Q: What chemical problem does this site on UPF0235 protein BB934_13985, from Alphaproteobacteria, pose for a nanobody?

The target sequence: METSAWRVRPDGLEVRVRVTPRGGRDAIDGVETLSDGRPVLKVRVRAVPEDGAANEGVRRLLAKALKVPASAVSLEAGATARLKIFSISGEGGMLAAALAKLTGRESP

The starting nanobody: EVQLVESGGGLVQPGGSLRLSCAASDYTSSIDITGWYRQAPGKGREFVAAIFSDGITVYADSVKGRFTISRDNSKNTVYLQMNSLRAEDTAVYYCAAPLKENRGKAYWGQGTQVTVSS

Here is the predicted structure of the unmutated complex.
């Protein structure tokens, strides 16, 4: 059962993200639970609603927020959807702690 | 470059308490997070708790309510107060601090053994 928008992996962190393009600013807005019960990280980006621009906007936002190089953040799924899976390579526990702080959530 | 030294591990009975220390050398205001991790025999290293430079703390669900992370900035030392210890808390405990350029990478201490056994 999924109780978190992110999951620690041996090689990093996997994050389920719901994206709002043209959000006025690049921001992580917290965690929300979708109608199907899945928690997601809410993000908004200034990028226009073209999938490539939004994807790049989210990648850079996550990298900046987690203080990792942009090359550490990859889109794994959802290239054409507002619900996307990103991975961040590195020490997953440290990255999860940072994300939990940013959202006021407990680390899994 | 940061060097981290853990201390305070030992043998304790179930229900007992220990306080671990993580002293940092030659590093001051640029560390924005310090964390504790543990590795039990046959398991991967898992997150325990972290404290940020602004004092915000994060805990793993398995230790919330029993462990408290704190910091003494005057001594460059982070503490982990472990109460109500259980056998499953037996592990080598490591402290870690991220690199400036990449929070996904960390300096690690050598570890301190905590054994909870009757």
């Amino acid at each position: 059962m999924e109780t978190s928008a992110w999951r620690v992996r041996p090689d990093g962190l996997e994050v389920r993200v719901r994206v709002t393009p043209r959000g006025g600013r690049d921001a992580i807005d917290g965690v929300e639970t979708l109608s199907d019960g899945r928690p997601v990280l809410k993000v908004r980006v200034r990028a226009v609603p073209e999938d490539g621009a939004a994807n790049e906007g989210v990648r850079r936002l996550l990298a900046k927020a987690l203080k990792v190089p942009a090359s550490a953040v990859s889109l794994e799924a959802g290239a054409t959807a507002r619900l996307k899976i990103f991975s961040i390579s590195g020490e997953g526990g440290m990255l999860a702690a940072a994300l939990a702080k940013l959202t006021g959530r407990e680390s899994p | 470059e940061v060097q981290l030294v853990e201390s305070g591990g030992g043998l304790v009975q179930p229900g007992g308490s220990l306080r671990l220390s993580c002293a940092a050398s030659d590093y001051t205001s640029s560390i924005d997070i310090t964390g504790w991790y543990r590795q039990a025999p046959g398991k991967g290293r898992e997150f325990v708790a972290a404290i940020f430079s602004d004092g915000i703390t994060v805990y793993a669900d398995s230790v919330k309510g029993r462990f408290t992370i704190s910091r003494d900035n005057s001594k460059n030392t982070v503490y982990l107060q472990m109460n109500s210890l259980r056998a499953e808390d037996t592990a080598v405990y490591y402290c870690a601090a991220p690199l400036k350029e990449n929070r996904g990478k960390a300096y690690w201490g050598q570890g301190t053994q905590v054994t909870v056994s009757s």

A: The binder has to cover nonpolar surface while accommodating the charges around it. A target helix presents Met94, Ala97 and Ala98 alongside Lys101, and nearby loops carry Lys67, Glu91 and Glu106. The structures here are computed rather than measured, so every effect on binding is a prediction. Numbering runs sequentially along each chain, without an antibody scheme.

Q: What does A50F, in the binder's CDR2, do?

A: It gives a large predicted loss. Ala50 only grazes target Ala97, and with phenylalanine there is no reliable model of the complex. The ring may simply lack room.

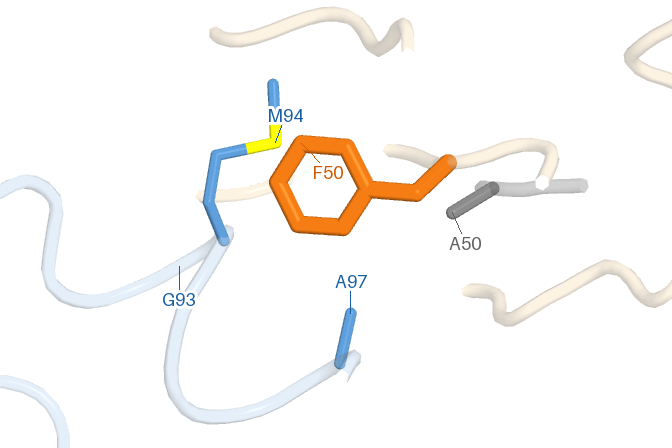
A50F near target Gly93, Met94 and Ala97, with the old side chain gray, the new one orange and target residues blue. In every panel, a dashed line is a polar contact in that particular model; the text goes by what most predictions agree on, which may be fewer bonds.

Q: And R103Y/G104L, in CDR3?

A: The pair is predicted to be strongly beneficial and becomes the best design so far. Arg103 sat near the like charge of target Lys67. Tyr103 removes that pairing, keeps the backbone hydrogen bond to the lysine, and adds packing against target Met94 and Leu95 plus a backbone bond to Glu91. Leu104 covers target Val68 and Pro69, where glycine offered no side chain. Charge relief and nonpolar burial are plausible causes, but neither mutation can be credited alone.

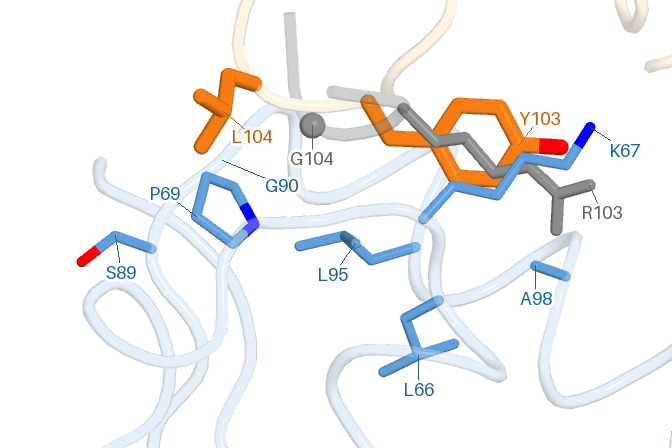
R103Y/G104L beside target Leu66, Lys67, Pro69 and Leu95.

Q: How does L104P fare on that background?

A: It is predicted to be strongly deleterious, and the binder can no longer be placed with confidence. Leu104 supplied both packing and a backbone hydrogen bond to target Glu91. Proline, rigid and lacking an amide hydrogen, probably disrupts that arrangement.

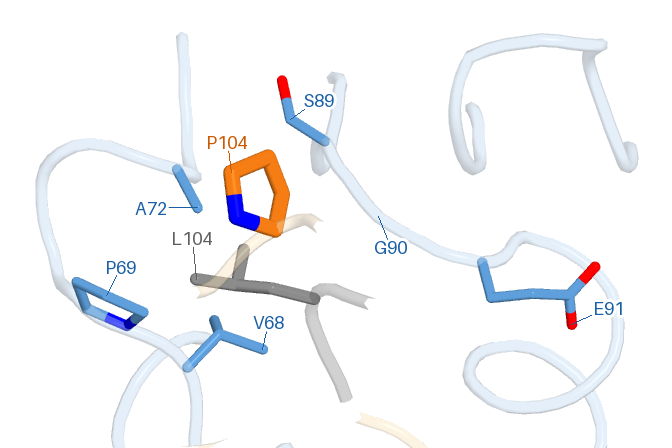
L104P beside target Val68, Pro69 and Glu91.

Q: What about V58R, in CDR2?

A: That is a predicted loss. Valine lay against target Ala97, Ala100 and Ser107. Arginine leaves Ala97 and reaches the target's Glu106, Pro108 and Arg105 backbone. Meanwhile binder Tyr103 loses some helix packing and Leu104 its backbone bond, which may outweigh the new contacts.

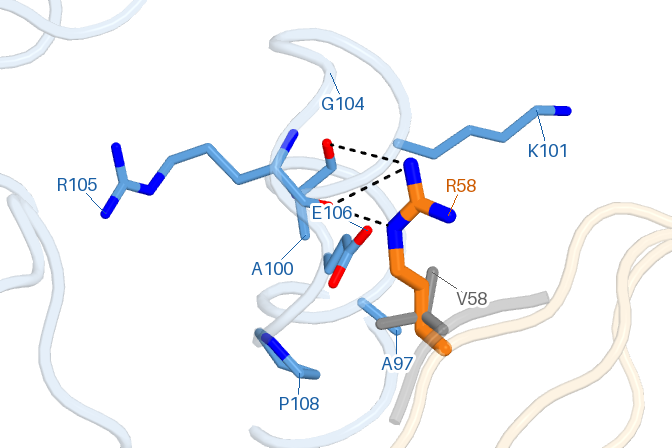
V58R near target Ala97, Ala100, Arg105 and Glu106.

Q: What comes of D32Y/D54E/Y59E, across CDR1 and CDR2?

A: This mutant is predicted to be deleterious. Tyr32 rests against target Lys67 but gives up aspartate's salt bridge to it. Glu54 preserves the bridge to target Lys101, and binder position 59 stays peripheral. The missing charge pair is the likeliest cause, though it is not isolated here.

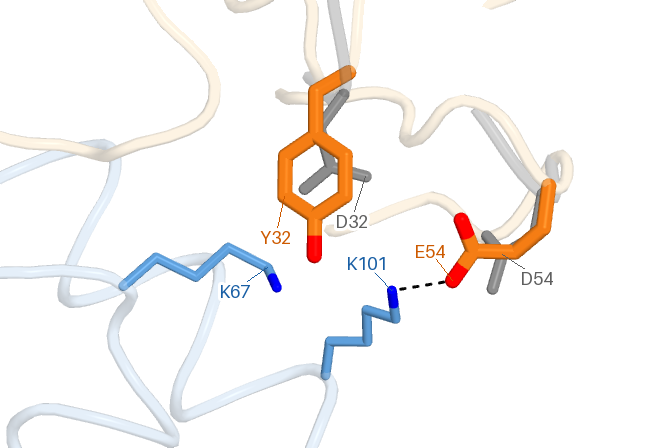
D32Y/D54E with target Lys67 and Lys101.

Q: And Y59T/L104Y?

A: A predicted loss follows. Binder position 59 makes little contact either way. Tyr104 spreads beyond target Val68 and Pro69 to Ala72 and Ser89, but lacks the backbone bond to Glu91. The larger ring may gain surface at the expense of backbone alignment.

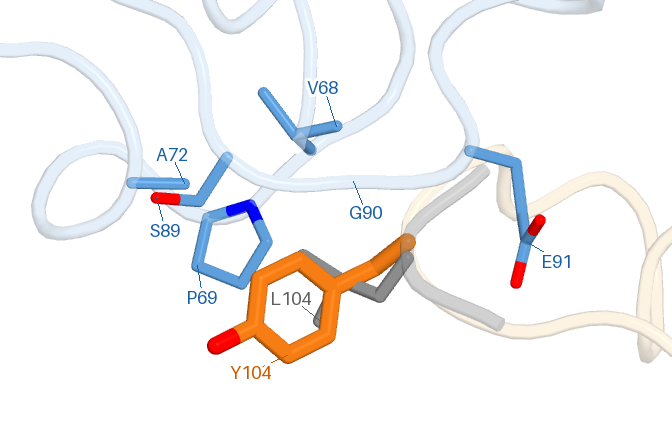
L104Y near target Val68, Pro69, Ala72 and Ser89.

Q: What does I33F/D54E/P98S do, with one mutation in each CDR?

A: It brings a large predicted loss. Binder positions 33 and 98 still touch target Met94, and Glu54 still pairs with target Lys101. However, binder Tyr103 loses its contacts with target Glu91 and Leu95. Reshaping the surface around the methionine may displace CDR3.

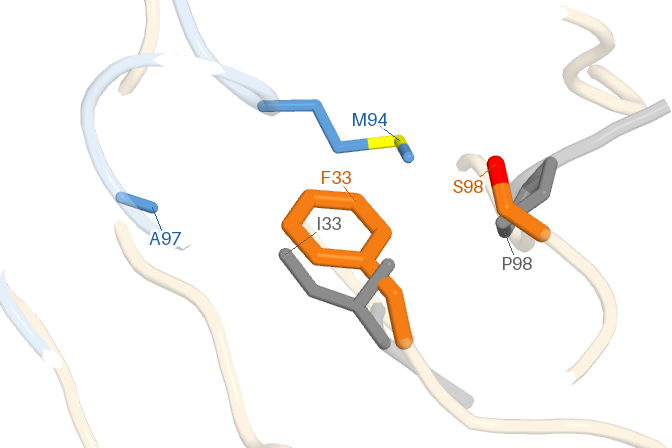
I33F/P98S near target Met94 and Ala97.

Q: What about D32T alone?

A: It is predicted to be deleterious. The salt bridge to target Lys67 disappears, and threonine finds no lasting contact. Binder Asn102 now touches that lysine, but apparently cannot substitute for a negative charge.

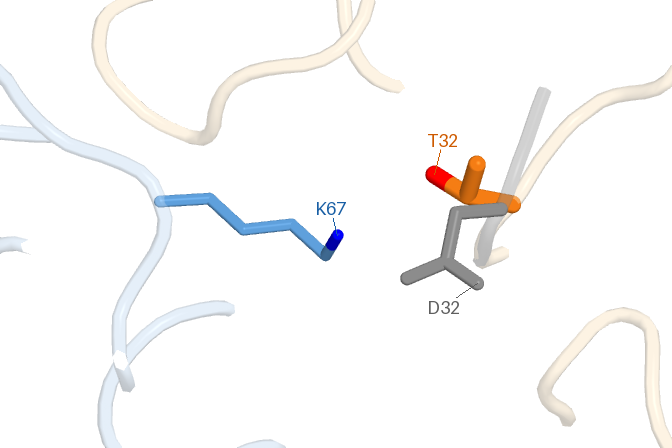
D32T beside target Lys67.

Q: And Y59L?

A: This one is predicted to be neutral and is not kept. Tyr59 only brushes target Glu106 and Ser107, so little seems to be at stake when leucine fails to engage them.

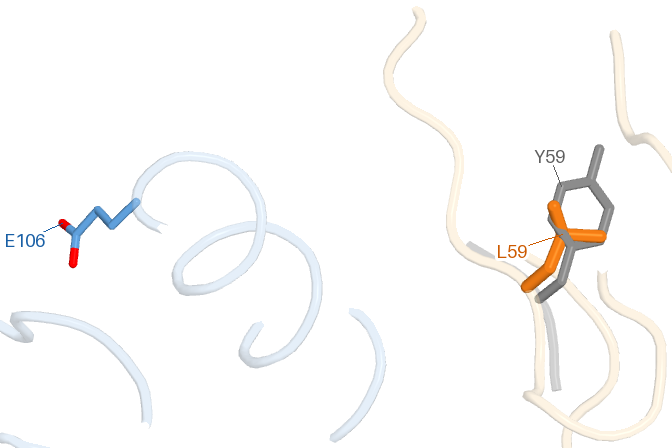
Y59L near target Glu106.

Q: How does the CDR3 mutant A97S/N102R/L104D do?

A: The predicted loss is large. Binder position 97 stays marginal, and Arg102 picks up target Pro69. Asp104 loses that proline and the backbone bond to target Glu91, while binder Tyr103 also sheds contacts. A carboxylate probably suits this nonpolar patch poorly, although the other mutations may contribute.

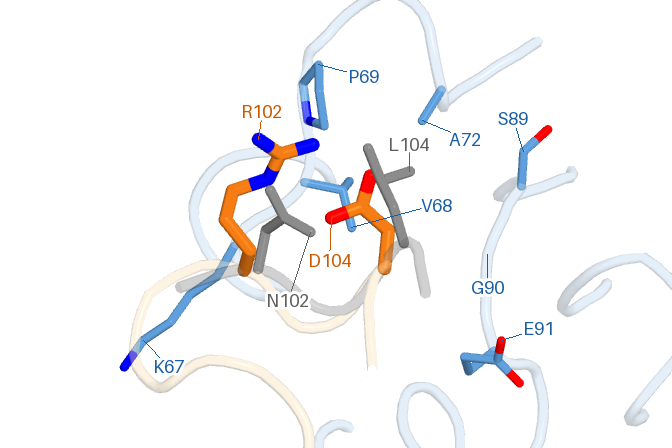
N102R/L104D near target Lys67, Val68, Pro69 and Glu91.

Q: What happens with I56T, in CDR2?

A: It yields a predicted gain and joins the best design so far. Either side chain lies against target Lys101, but now binder Phe47 and Val58 reach target Pro108, and binder Tyr59 forms a backbone bond with target Glu106. The smaller, more polar residue may let the target's tail settle closer.

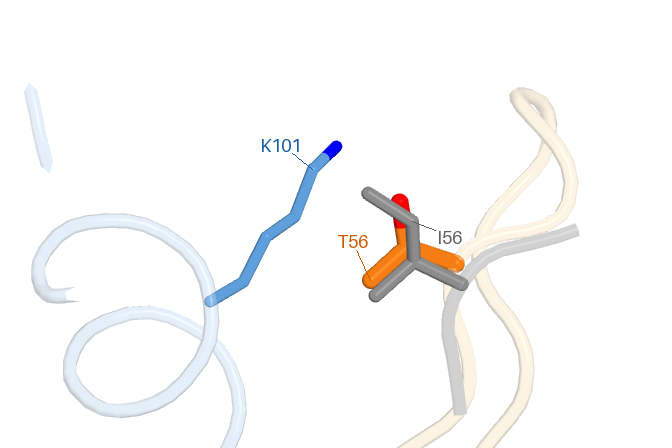
I56T beside target Lys101.

Q: And D32G/Y59F?

A: Together they are predicted to be deleterious. Gly32 cannot form the salt bridge with target Lys67, and Phe59 lacks the hydrogen bonds to target Glu106 and Ser107. Those bonds used Tyr59's backbone, so the missing hydroxyl does not directly explain their absence. Packing against target Pro108 also disappears.

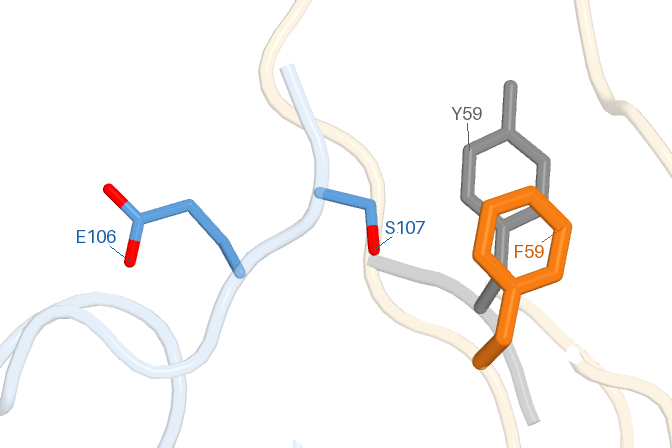
Y59F near target Glu106 and Ser107.

Q: What does V58R/A96V/P98L do?

A: The combination is predicted to be beneficial, and all three mutations carry forward. In CDR3, Val96 presses against target Met94, which alanine hardly reached, and Leu98 maintains contact with it. Framework Tyr37 and Phe47 pack there too. Arg58 touches target Ala97 and Glu106 and bonds to the Arg105 backbone, though binder Lys64 loses its salt bridge to Glu106. Since V58R alone was a predicted loss, better enclosure of the methionine is an appealing explanation, but the background now also includes Thr56.

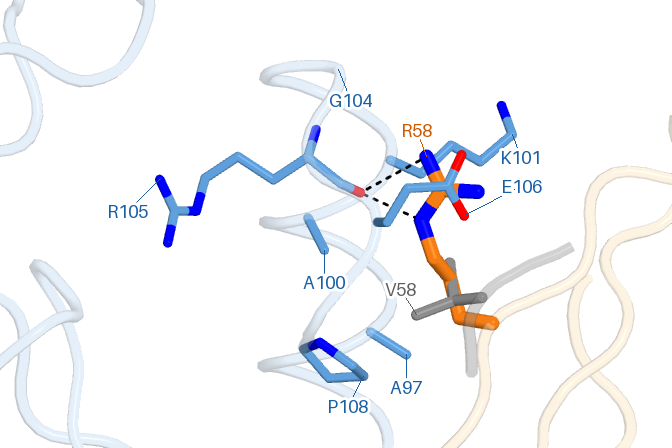
V58R with target Ala97, Arg105, Glu106 and Pro108.

Q: What about E101Q, in CDR3?

A: No appreciable change is predicted, and Glu101 stays. Both residues merely skim target Lys67. A new hydrogen bond from the backbone of binder Lys100 to that lysine brings no evident advantage.

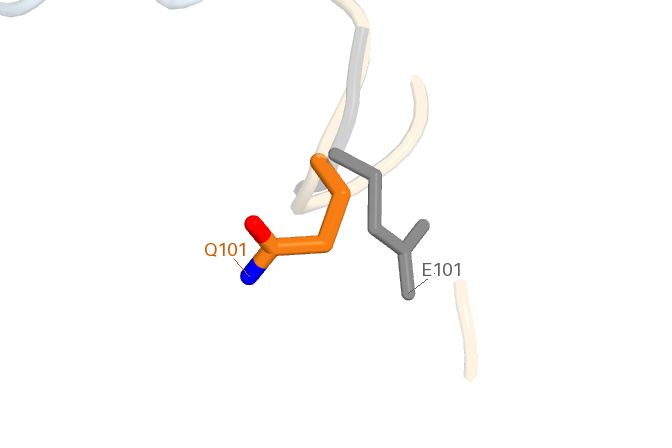
E101Q, with no target residue close enough to be drawn.

Q: And L98W?

A: Tryptophan is predicted to be strongly deleterious. It touches target Glu91 as well as Met94, but binder Tyr37 loses its packing against the methionine and Tyr103 leaves target Leu95. The bulky indole probably crowds its neighbors.

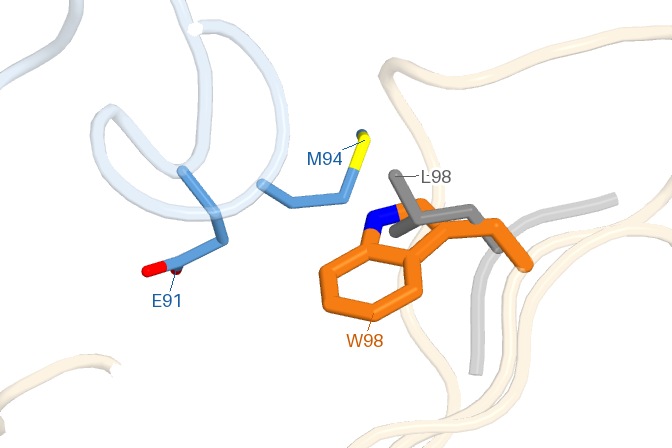
L98W beside target Glu91 and Met94.

Q: How does D32I/Y59R/L98W fare?

A: It shows a large predicted loss, with no dependable binding geometry from which to read contacts. It removes the acidic partner of target Lys67 and repeats the tryptophan, either of which could contribute. The role of binder Arg59 is unknown.

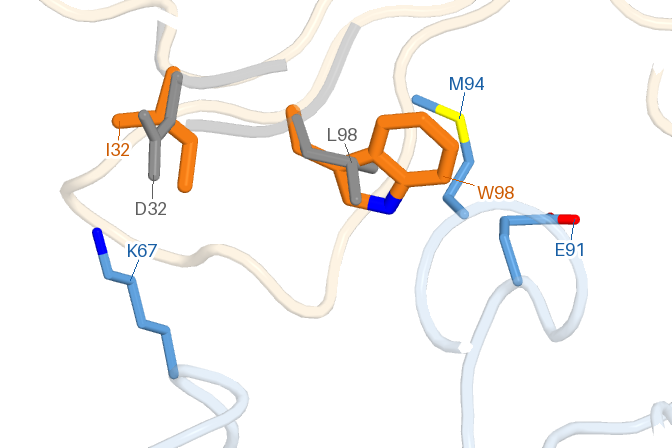
D32I/L98W laid onto the earlier design's pose, near target Lys67, Glu91 and Met94.

Q: And D32E/R58E/E101Y?

A: These are predicted to be strongly deleterious. Glu32 keeps the charge but loses the bridge to target Lys67, suggesting that geometry matters too. Glu58 retains target Ala97 but loses Arg105 and Glu106, perhaps repelled by the latter. Binder position 101 remains marginal, and framework Asp61 and Lys64 lose their hydrogen bonds to target Ser107.

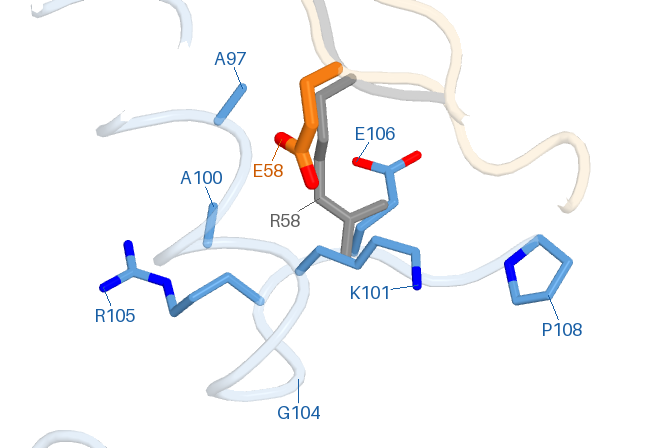
R58E near target Ala97, Arg105 and Glu106.

Q: Which design is best overall?

A: The one carrying I56T/V58R/A96V/P98L/R103Y/G104L, a large predicted gain over the start, with a confidently modeled interface.

Its sequence: EVQLVESGGGLVQPGGSLRLSCAASDYTSSIDITGWYRQAPGKGREFVAAIFSDGTTRYADSVKGRFTISRDNSKNTVYLQMNSLRAEDTAVYYCVALLKENYLKAYWGQGTQVTVSS

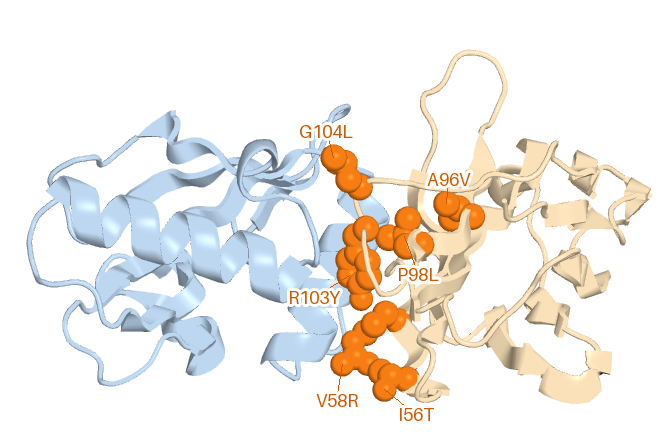
The whole final complex, with the target pale blue, the binder pale orange and side chains that differ from the start as orange spheres.

Q: So what does this target want from a binder?

A: The predictions favor a nonpolar enclosure for target Met94, built from binder Ile33, Tyr37, Phe47, Val96 and Leu98. Beside it, they favor an uncharged aromatic at binder position 103 paired with leucine at 104, packing against the target's Leu66, Leu95 and Pro69 and bonding to its Lys67 backbone.

At the edges, binder Asp32 and Asp54 pair with target Lys67 and Lys101, respectively. Small, polar threonine is preferred to isoleucine at binder position 56, while Arg58 is favored only as part of a combination.

The predictions argue against replacing the binder's Asp32, or placing phenylalanine at 50, tryptophan at 98 or proline at 104. Aspartate or tyrosine at 104 and glutamate at 58 also look unfavorable, though that evidence comes only from combined mutations.